The target is a DUF6908 domain-containing protein from Euryarchaeota.

Target sequence: MFINPILSTIERGYRKTMQDVFQSIYQKMAKIGVFDVRQYAVIESPPNVPLCIDKLSDDVYALSQNPEEEGVMYADPDMEIRVDHQKKTAEPLTFQVLEEKRVVYPAPGKVDLKARNELAHFLDNWLSDLIQKGFIRNQ

Starting minibinder sequence: QTPEEARVAHIRRKHEMTREFMRYIEENAGRLSPERRRALVLYAIALVKFLIGWVQEQLADPNISPESRAELEGMLAQLRADLAELEAQ

The predicted pose of the binder on its target:
């Protein structure tokens, strides 16, 4: 039986509004244990690059994977993420790798909606990959 | 810990990781091929240039505390020295 990828994408789109993506991000961050971090933590899952978690404020965290002794030829993402525990949502604020930086809210009252959408989907997928690779605190 | 202190600590950790990467390149120069060593040096240059810009962004805020300003200025001086060292290779 052949599955039509266009139809699958359409069905996923009906179920994946930006609010659904923000809720998915929140749930995955909770599963990893991000919200238990008080200042800084490192989660290791060899042979993968360690996950670094920084609590930047009451409602902002930074997640990153950085080059190590053997870390040539991979990108090191760093994302700042704003969390709303009442709504149980999380959204990207910034994305940085090497010389490239994207900002969702570049000025007061301004939002880059394309960046928000693209970065939210990237973050949602990145967190799934981290969970699959065993990046979970307090297992 | 204030949000300003947390941001400075975040940058500090990135700087420390970058310096560890530079030490790795230096300590392994004899076993790396010239092509591989050059690729790693170029990557380190990119990391250092990014950190310089990031620190300069923080220093552009006139309201940062004197303690954060002093630490960021120290990091900037070290990053510029690191860049010069890498570019000499």
């Amino acid at each position: 039986m052949f599955i039509n990828p266009i139809l699958s994408t359409i069905e996923r789109g009906y179920r994946k509004t930006m609010q659904d993506v923000f809720q998915s991000i929140y749930q995955k961050m909770a599963k990893i244990g991000v919200f238990d971090v008080r200042q800084y933590a490192v989660i290791e899952s060899p042979p993968n690059v360690p996950l670094c978690i920084d609590k930047l404020s009451d409602d902002v965290y930074a997640l990153s994977q950085n080059p190590e002794e053997e870390g040539v030829m991979y990108a090191d993402p760093d994302m700042e993420i704003r969390v709303d525990h009442q709504k149980k949502t999380a959204e990207p604020l910034t994305f940085q790798v090497l010389e490239e930086k994207r900002v969702v809210y570049p000025a007061p009252g301004k939002v880059d909606l394309k960046a928000r959408n693209e970065l939210a989907h990237f973050l949602d997928n990145w967190l799934s990959d981290l969970i699959q690779k065993g990046f979970i605190r307090n297992q | 810990q204030t949000p300003e202190e947390a941001r400075v600590a975040h940058i500090r950790r990135k700087h420390e990781m970058t310096r560890e990467f530079m030490r790795y390149i230096e300590e392994n120069a004899g076993r790396l091929s010239p092509e591989r060593r050059r690729a790693l040096v170029l990557y380190a240059i990119a990391l250092v240039k990014f950190l310089i810009g990031w620190v300069q962004e923080q220093l552009a805020d006139p309201n940062i505390s004197p303690e954060s300003r002093a630490e960021l200025e120290g990091m900037l001086a070290q990053l510029r020295a690191d860049l010069a060292e890498l570019e000499a290779q």

All structures and binding effects here are computed, and only experiments could confirm them.

The first design combines M17→F and Y43→R, and this variant is predicted to bind the target better than the starting binder. On helix 1, F17 keeps methionine's contact with target N66 and also reaches C52. On helix 2, R43 retains tyrosine's contacts with target L98 and the Y74 backbone but gives up P67. Binder K14 loses a hydrogen bond to target S64. The ring's extra packing may outweigh these losses, though either replacement could be responsible. This becomes the baseline.

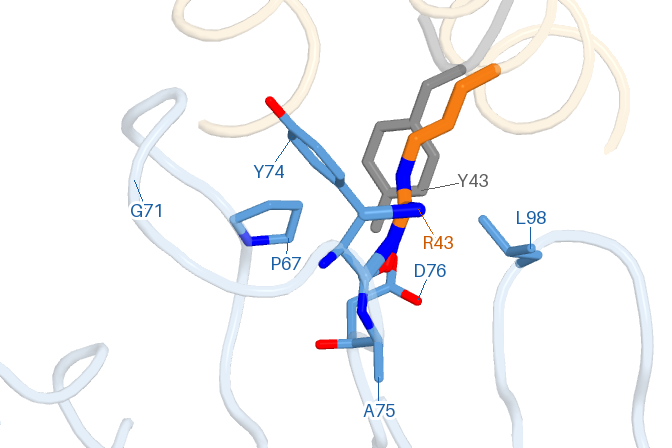
Y43→R near target P67, Y74 and L98, with the old side chain gray, the new one orange and target residues blue. Here and below, any dashes link polar atoms that lie close in one sampled model; the text follows the consensus of the predictions, so the two can differ.

With L32→K and W54→R included, the binder is expected to underperform the baseline. K32, in a loop, only grazes target E70. R54 on helix 2 gains a salt bridge to target D78 and a hydrogen bond to Q96, but puts its positive charge beside target K101. That repulsion, or the loss of the large ring, may cost more than the new bonds return. Neither replacement stays.

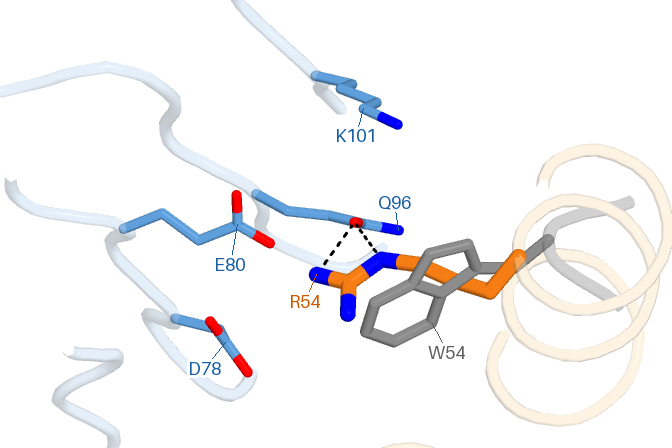
W54→R among target D78, E80, Q96 and K101.

R13→I and F50→L on the binder: predicted binding is sharply down against the baseline. R13 on helix 1 normally rests against target Y40 and pairs with D54, while F50 on helix 2 covers target Q96, E99 and K101. The variant cannot be placed reliably, so its contacts are unknown. Isoleucine's inability to form the salt bridge is one plausible cause, and the baseline stands.

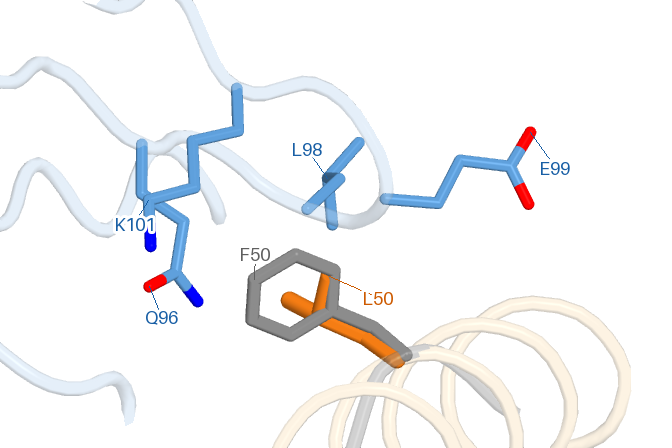
F50→L laid onto the baseline pose, by target Q96, L98, E99 and K101.

When introduced into this binder, F17→Y and L32→R impair modelled binding. Y17 still meets target N66 but loses C52, perhaps because the added hydroxyl fits poorly there. R32 forms a salt bridge with target E70, and binder Y24 gains a hydrogen bond to the same residue's backbone. The added polar contacts apparently fail to compensate, and the pair is dropped.

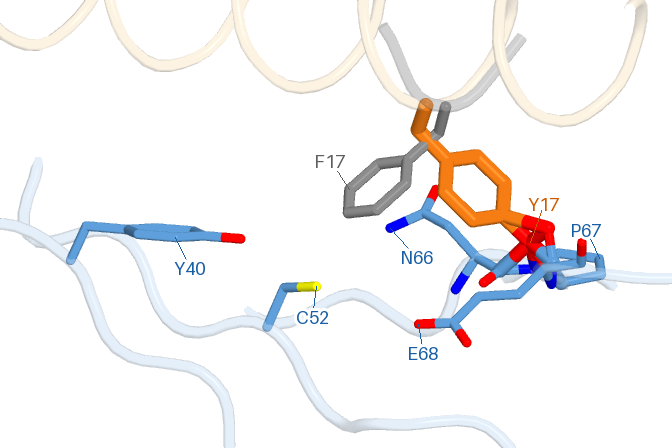
F17→Y beside target Y40, C52 and N66.

Once F17→P and F50→M are introduced, the design is predicted to become a much tighter binder. P17 touches target M73 instead of C52 and N66. M50 keeps target Q96 and trades the charged E99 and K101 for the nonpolar A75 and L98, a sensible setting for a flexible hydrophobic chain. Binder W54 now settles against target D78 and Q96, hydrogen bonding to the latter. Proline usually disturbs a helix and might adjust the fit here, but its share cannot be separated from methionine's. Both enter the baseline.

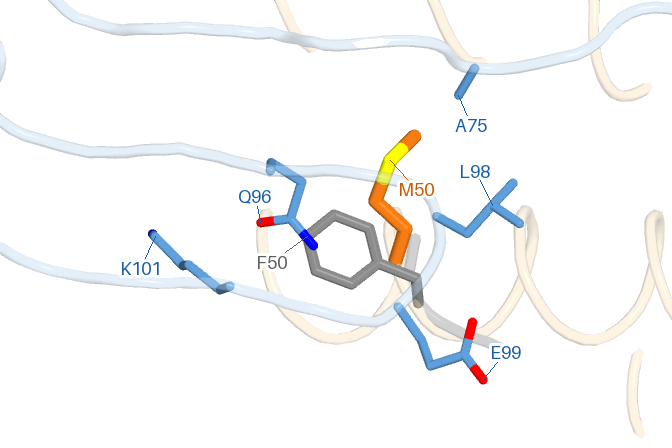
F50→M with target A75, Q96, L98, E99 and K101.

As long as it carries L47→I and M50→I, the binder is expected to fall far short of the baseline. On helix 2, position 47 moves from target L98 to Y74, I50 loses target A75, and W54 loses its hydrogen bond to target Q96. Beta-branched side chains may sit awkwardly on this helical face. New salt bridges from binder R36 and R43 to target E69 do not rescue the design, which is set aside.

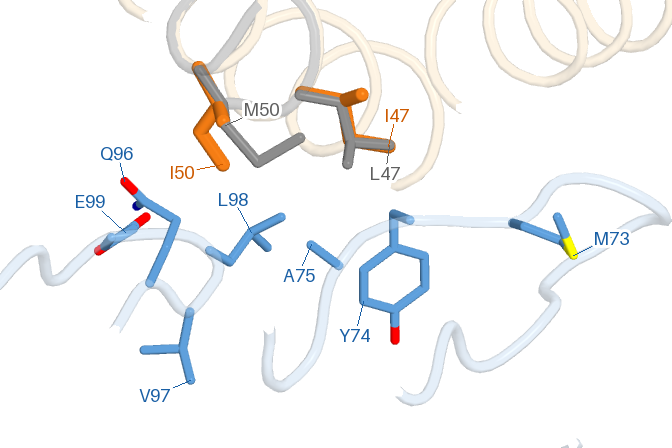
L47→I and M50→I facing target Y74, A75, Q96 and L98.

The R13→K, A46→G variant binds far worse in the prediction and is discarded. No dependable pose emerges. Lysine keeps the charge but lacks arginine's flat guanidinium group, which may be needed to engage target Y40 and D54 together. Glycine removes the methyl group that A46 presents to target L98, and could also loosen helix 2.

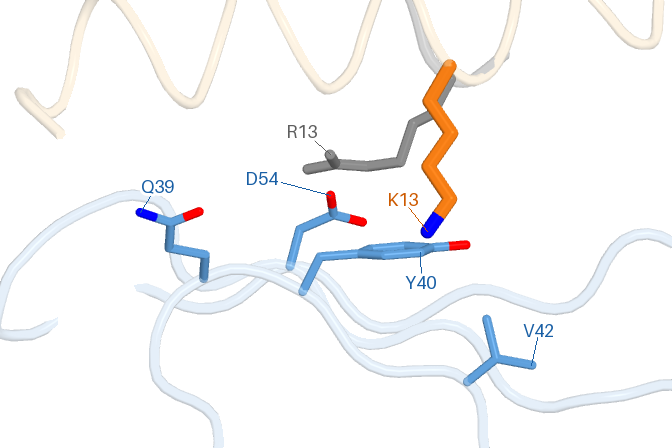
R13→K overlaid on the baseline pose, near target Y40, V42 and D54.

A6→G with R13→K: computed binding is again far below the baseline, with no trustworthy placement. Glycine takes away the small helix 1 side chain that lies against target L56. Lysine at 13 now looks suspect, but both designs containing it also put a glycine in a helix, so the blame remains shared. The baseline is unchanged.

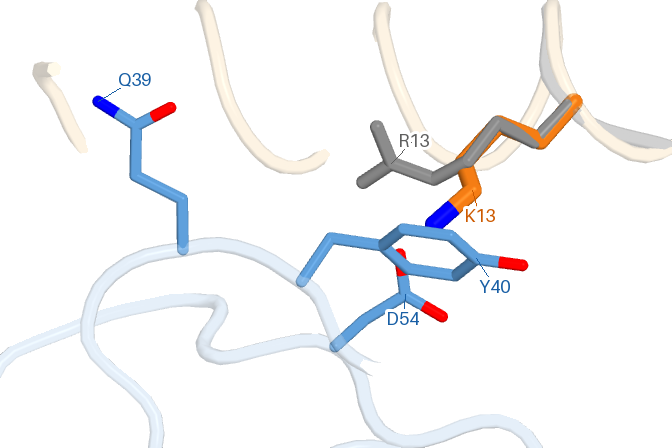
R13→K laid onto the baseline pose, beside target Q39, Y40 and D54.

Introducing K14→F and W54→F severely impairs predicted binding, and the binder's position becomes uncertain. In the baseline, K14 on helix 1 hydrogen bonds to target N66 and pairs with D78, while W54 hydrogen bonds to target Q96. A phenylalanine side chain can supply none of these interactions, which probably explains the drop. Both original residues stay.

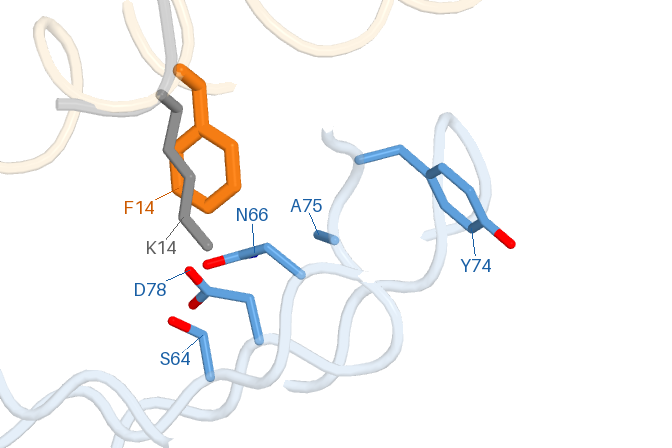
K14→F near target S64, N66 and D78.

Once A6→V and R7→Y are in place, the design is modelled as a much weaker binder, without a credible pose. Tyrosine cannot reproduce the salt bridge from R7 on helix 1 to target E80, and valine may crowd target L56 where alanine fits. Neither is carried forward.

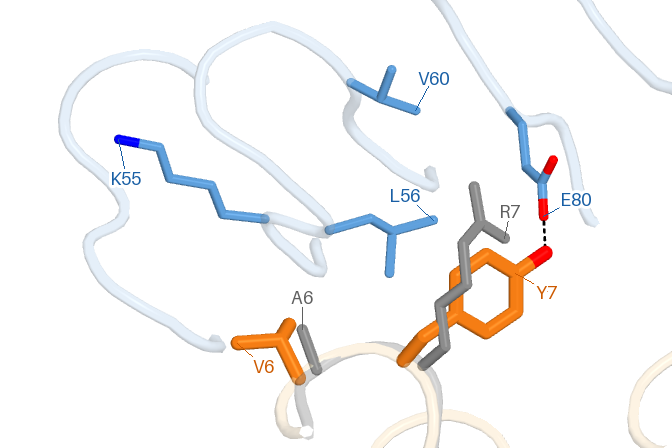
A6→V and R7→Y by target K55, L56, V60 and E80.

The H10→S, R13→L variant is predicted to bind worse. Baseline H10, on helix 1, lies against target D54, L56 and A62 and hydrogen bonds to D78. With both it and R13 replaced, the binder docks differently: S10 meets target H121 and F122, and L13 meets target F95 and F122. This suggests that the original pair helps specify the site, and the baseline keeps it.

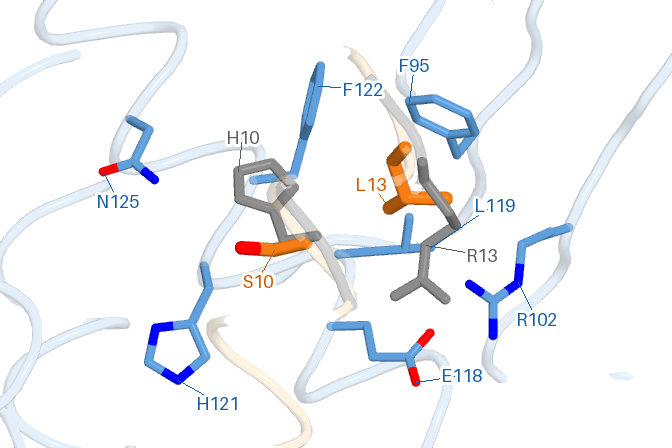
H10→S and R13→L near target F95, H121 and F122, with the old binder laid onto the new pose.

With H10→R and R36→E included, the binder is expected to outbind the baseline. R10 preserves the packing against target D54, L56 and A62 and forms salt bridges with both D78 and E80, as suits a long cation in an acidic patch. On helix 2, E36 gives up a salt bridge to target E70 and finds no lasting partner. The contacts point toward R10, although it is not tested alone. Both replacements join the baseline.

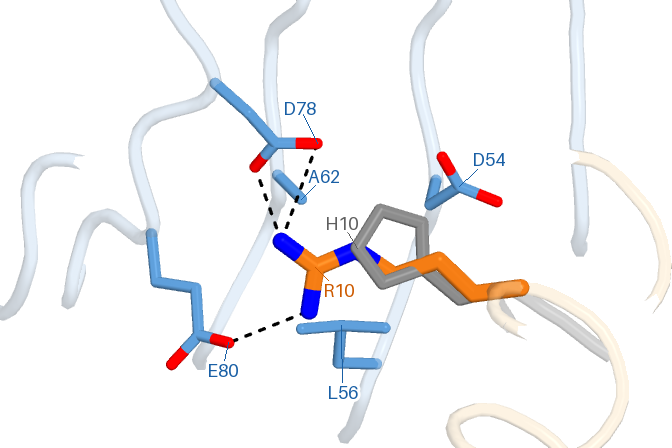
H10→R among target D54, L56, A62, D78 and E80.

P17→V and A46→F on the binder: predicted binding is steeply down. P17 has no persistent contact in this baseline, and valine only brushes target P67. F46 reaches target E99 as well as L98, while binder E20 ends up near the like-charged target E69. The bulky ring may force a less comfortable fit, and the pair is rejected.

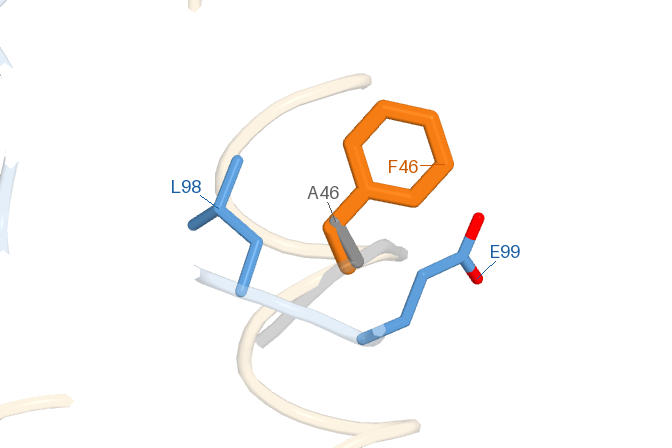
A46→F against target L98 and E99.

When introduced together, R10→N and Y24→E greatly impair computed binding and leave the pose unresolved. Asparagine is short and neutral, so it cannot maintain the salt bridges to target D78 and E80. Further along helix 1, a ring resting on target E70 and G71 becomes an acid that E70 could repel. The baseline holds.

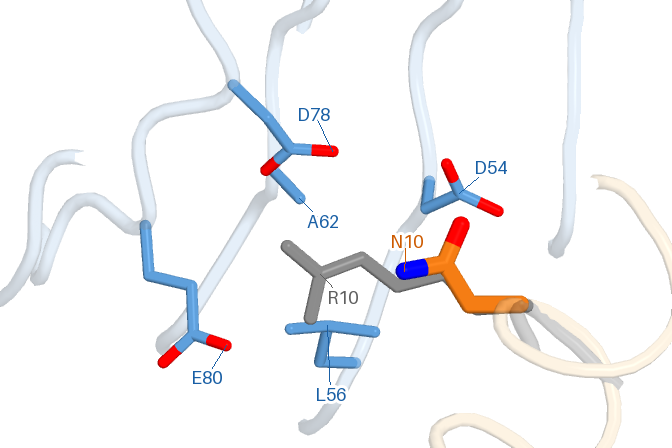
R10→N superimposed on the baseline pose, with target D54, L56, D78 and E80.

Once A6→N and R43→K are introduced, the design is predicted to be a weaker binder. N6 keeps its packing on target L56 and adds hydrogen bonds to the K55 and L56 backbone. Where R43 by now only skims the target, K43 pairs with target E69 and leans on Y74. Binder Y24 also gains a hydrogen bond to target E70. These contacts do not explain the decline, and neither replacement is kept.

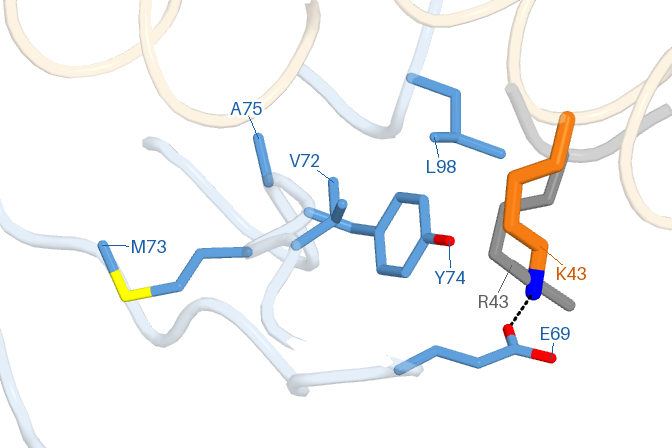
R43→K near target E69, M73, Y74 and L98.

The Q1→M, A46→I variant binds much worse in the model and is dropped. The binder's N-terminal residue still touches target Q39, and I46 still touches target L98, but binder L47 loses its own hold on L98. A larger residue at 46 may keep its neighbor from reaching that leucine.

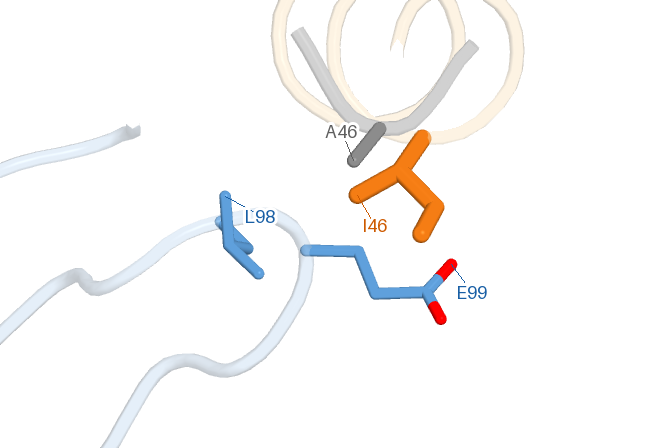
A46→I beside target L98 and E99.

With K14→V and A46→V, the binder is expected to trail the baseline by a wide margin, and it has no reliable pose. Valine at 14 can make neither the hydrogen bond to target N66 nor the salt bridge to D78. At 46 it again adds bulk facing target L98. Either could hurt, and both are left out.

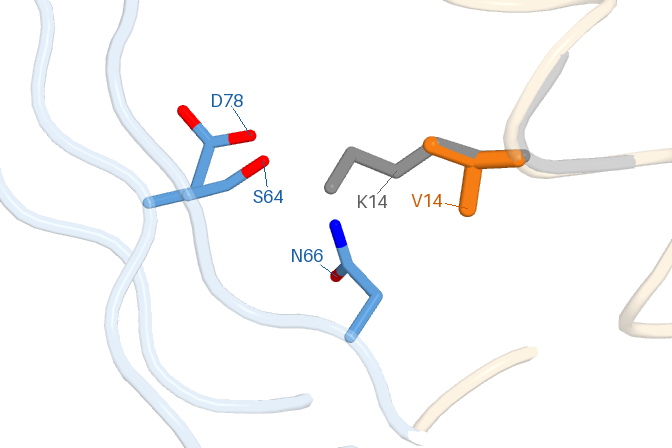
K14→V laid onto the baseline pose, by target S64, N66 and D78.

Y24→F and E57→M on the binder: predicted binding is down against the baseline. Without its hydroxyl, the ring at 24 loses target G71 and scarcely meets E70. On helix 2, M57 exchanges a salt bridge with target K101 for a glancing contact. One or both polar groups seem useful, and the baseline retains them.

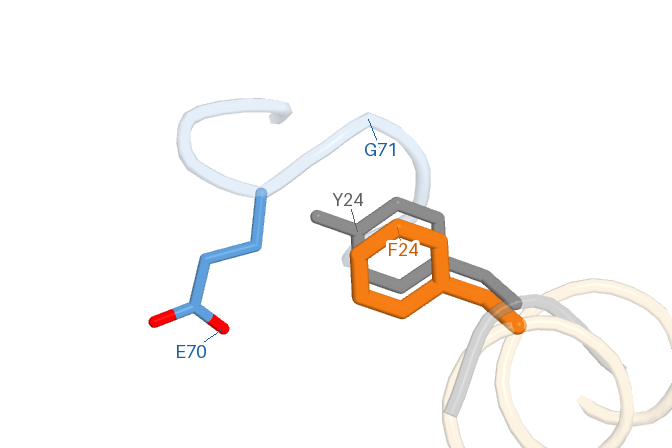
Y24→F next to target E70 and G71.

The best design overall carries H10→R, M17→P, R36→E, Y43→R and F50→M. It is predicted to bind far better than the starting binder, with a confidently modelled interface.

Final sequence: QTPEEARVARIRRKHEPTREFMRYIEENAGRLSPEERRALVLRAIALVKMLIGWVQEQLADPNISPESRAELEGMLAQLRADLAELEAQ

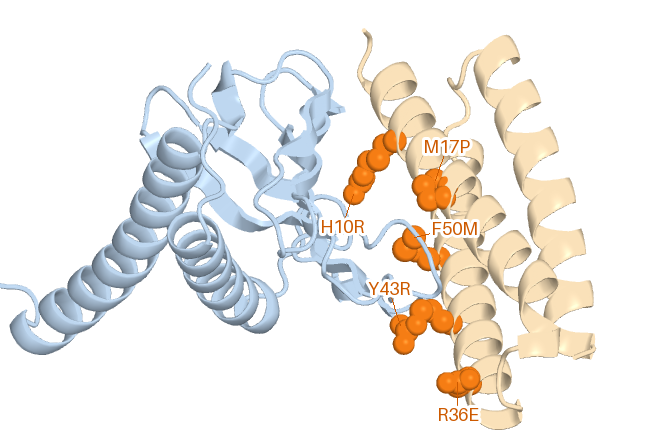
The whole final complex, with the target pale blue, the binder pale orange and side chains that differ from the start as orange spheres.

Against this target, the predictions favor a positively charged face on binder helix 1: R7 for target E80, R10 for D78 and E80, R13 for D54 and Y40, and K14 for D78 and N66. On helix 2 they favor a close nonpolar fit around target L98, made from small A46, L47 and flexible M50, with W54 hydrogen bonding to target Q96. Around this core, they favor binder A6 against target L56, Y24 against target E70 and G71, and an acidic E57 opposite target K101.

The predictions argue against removing those helix 1 charges, putting glycine or larger residues at binder positions 6 and 46, or placing isoleucines at 47 and 50. Extra salt bridges to target E69 and E70 bring no evident benefit. Since every replacement comes with a partner, each of these single-position preferences remains an inference.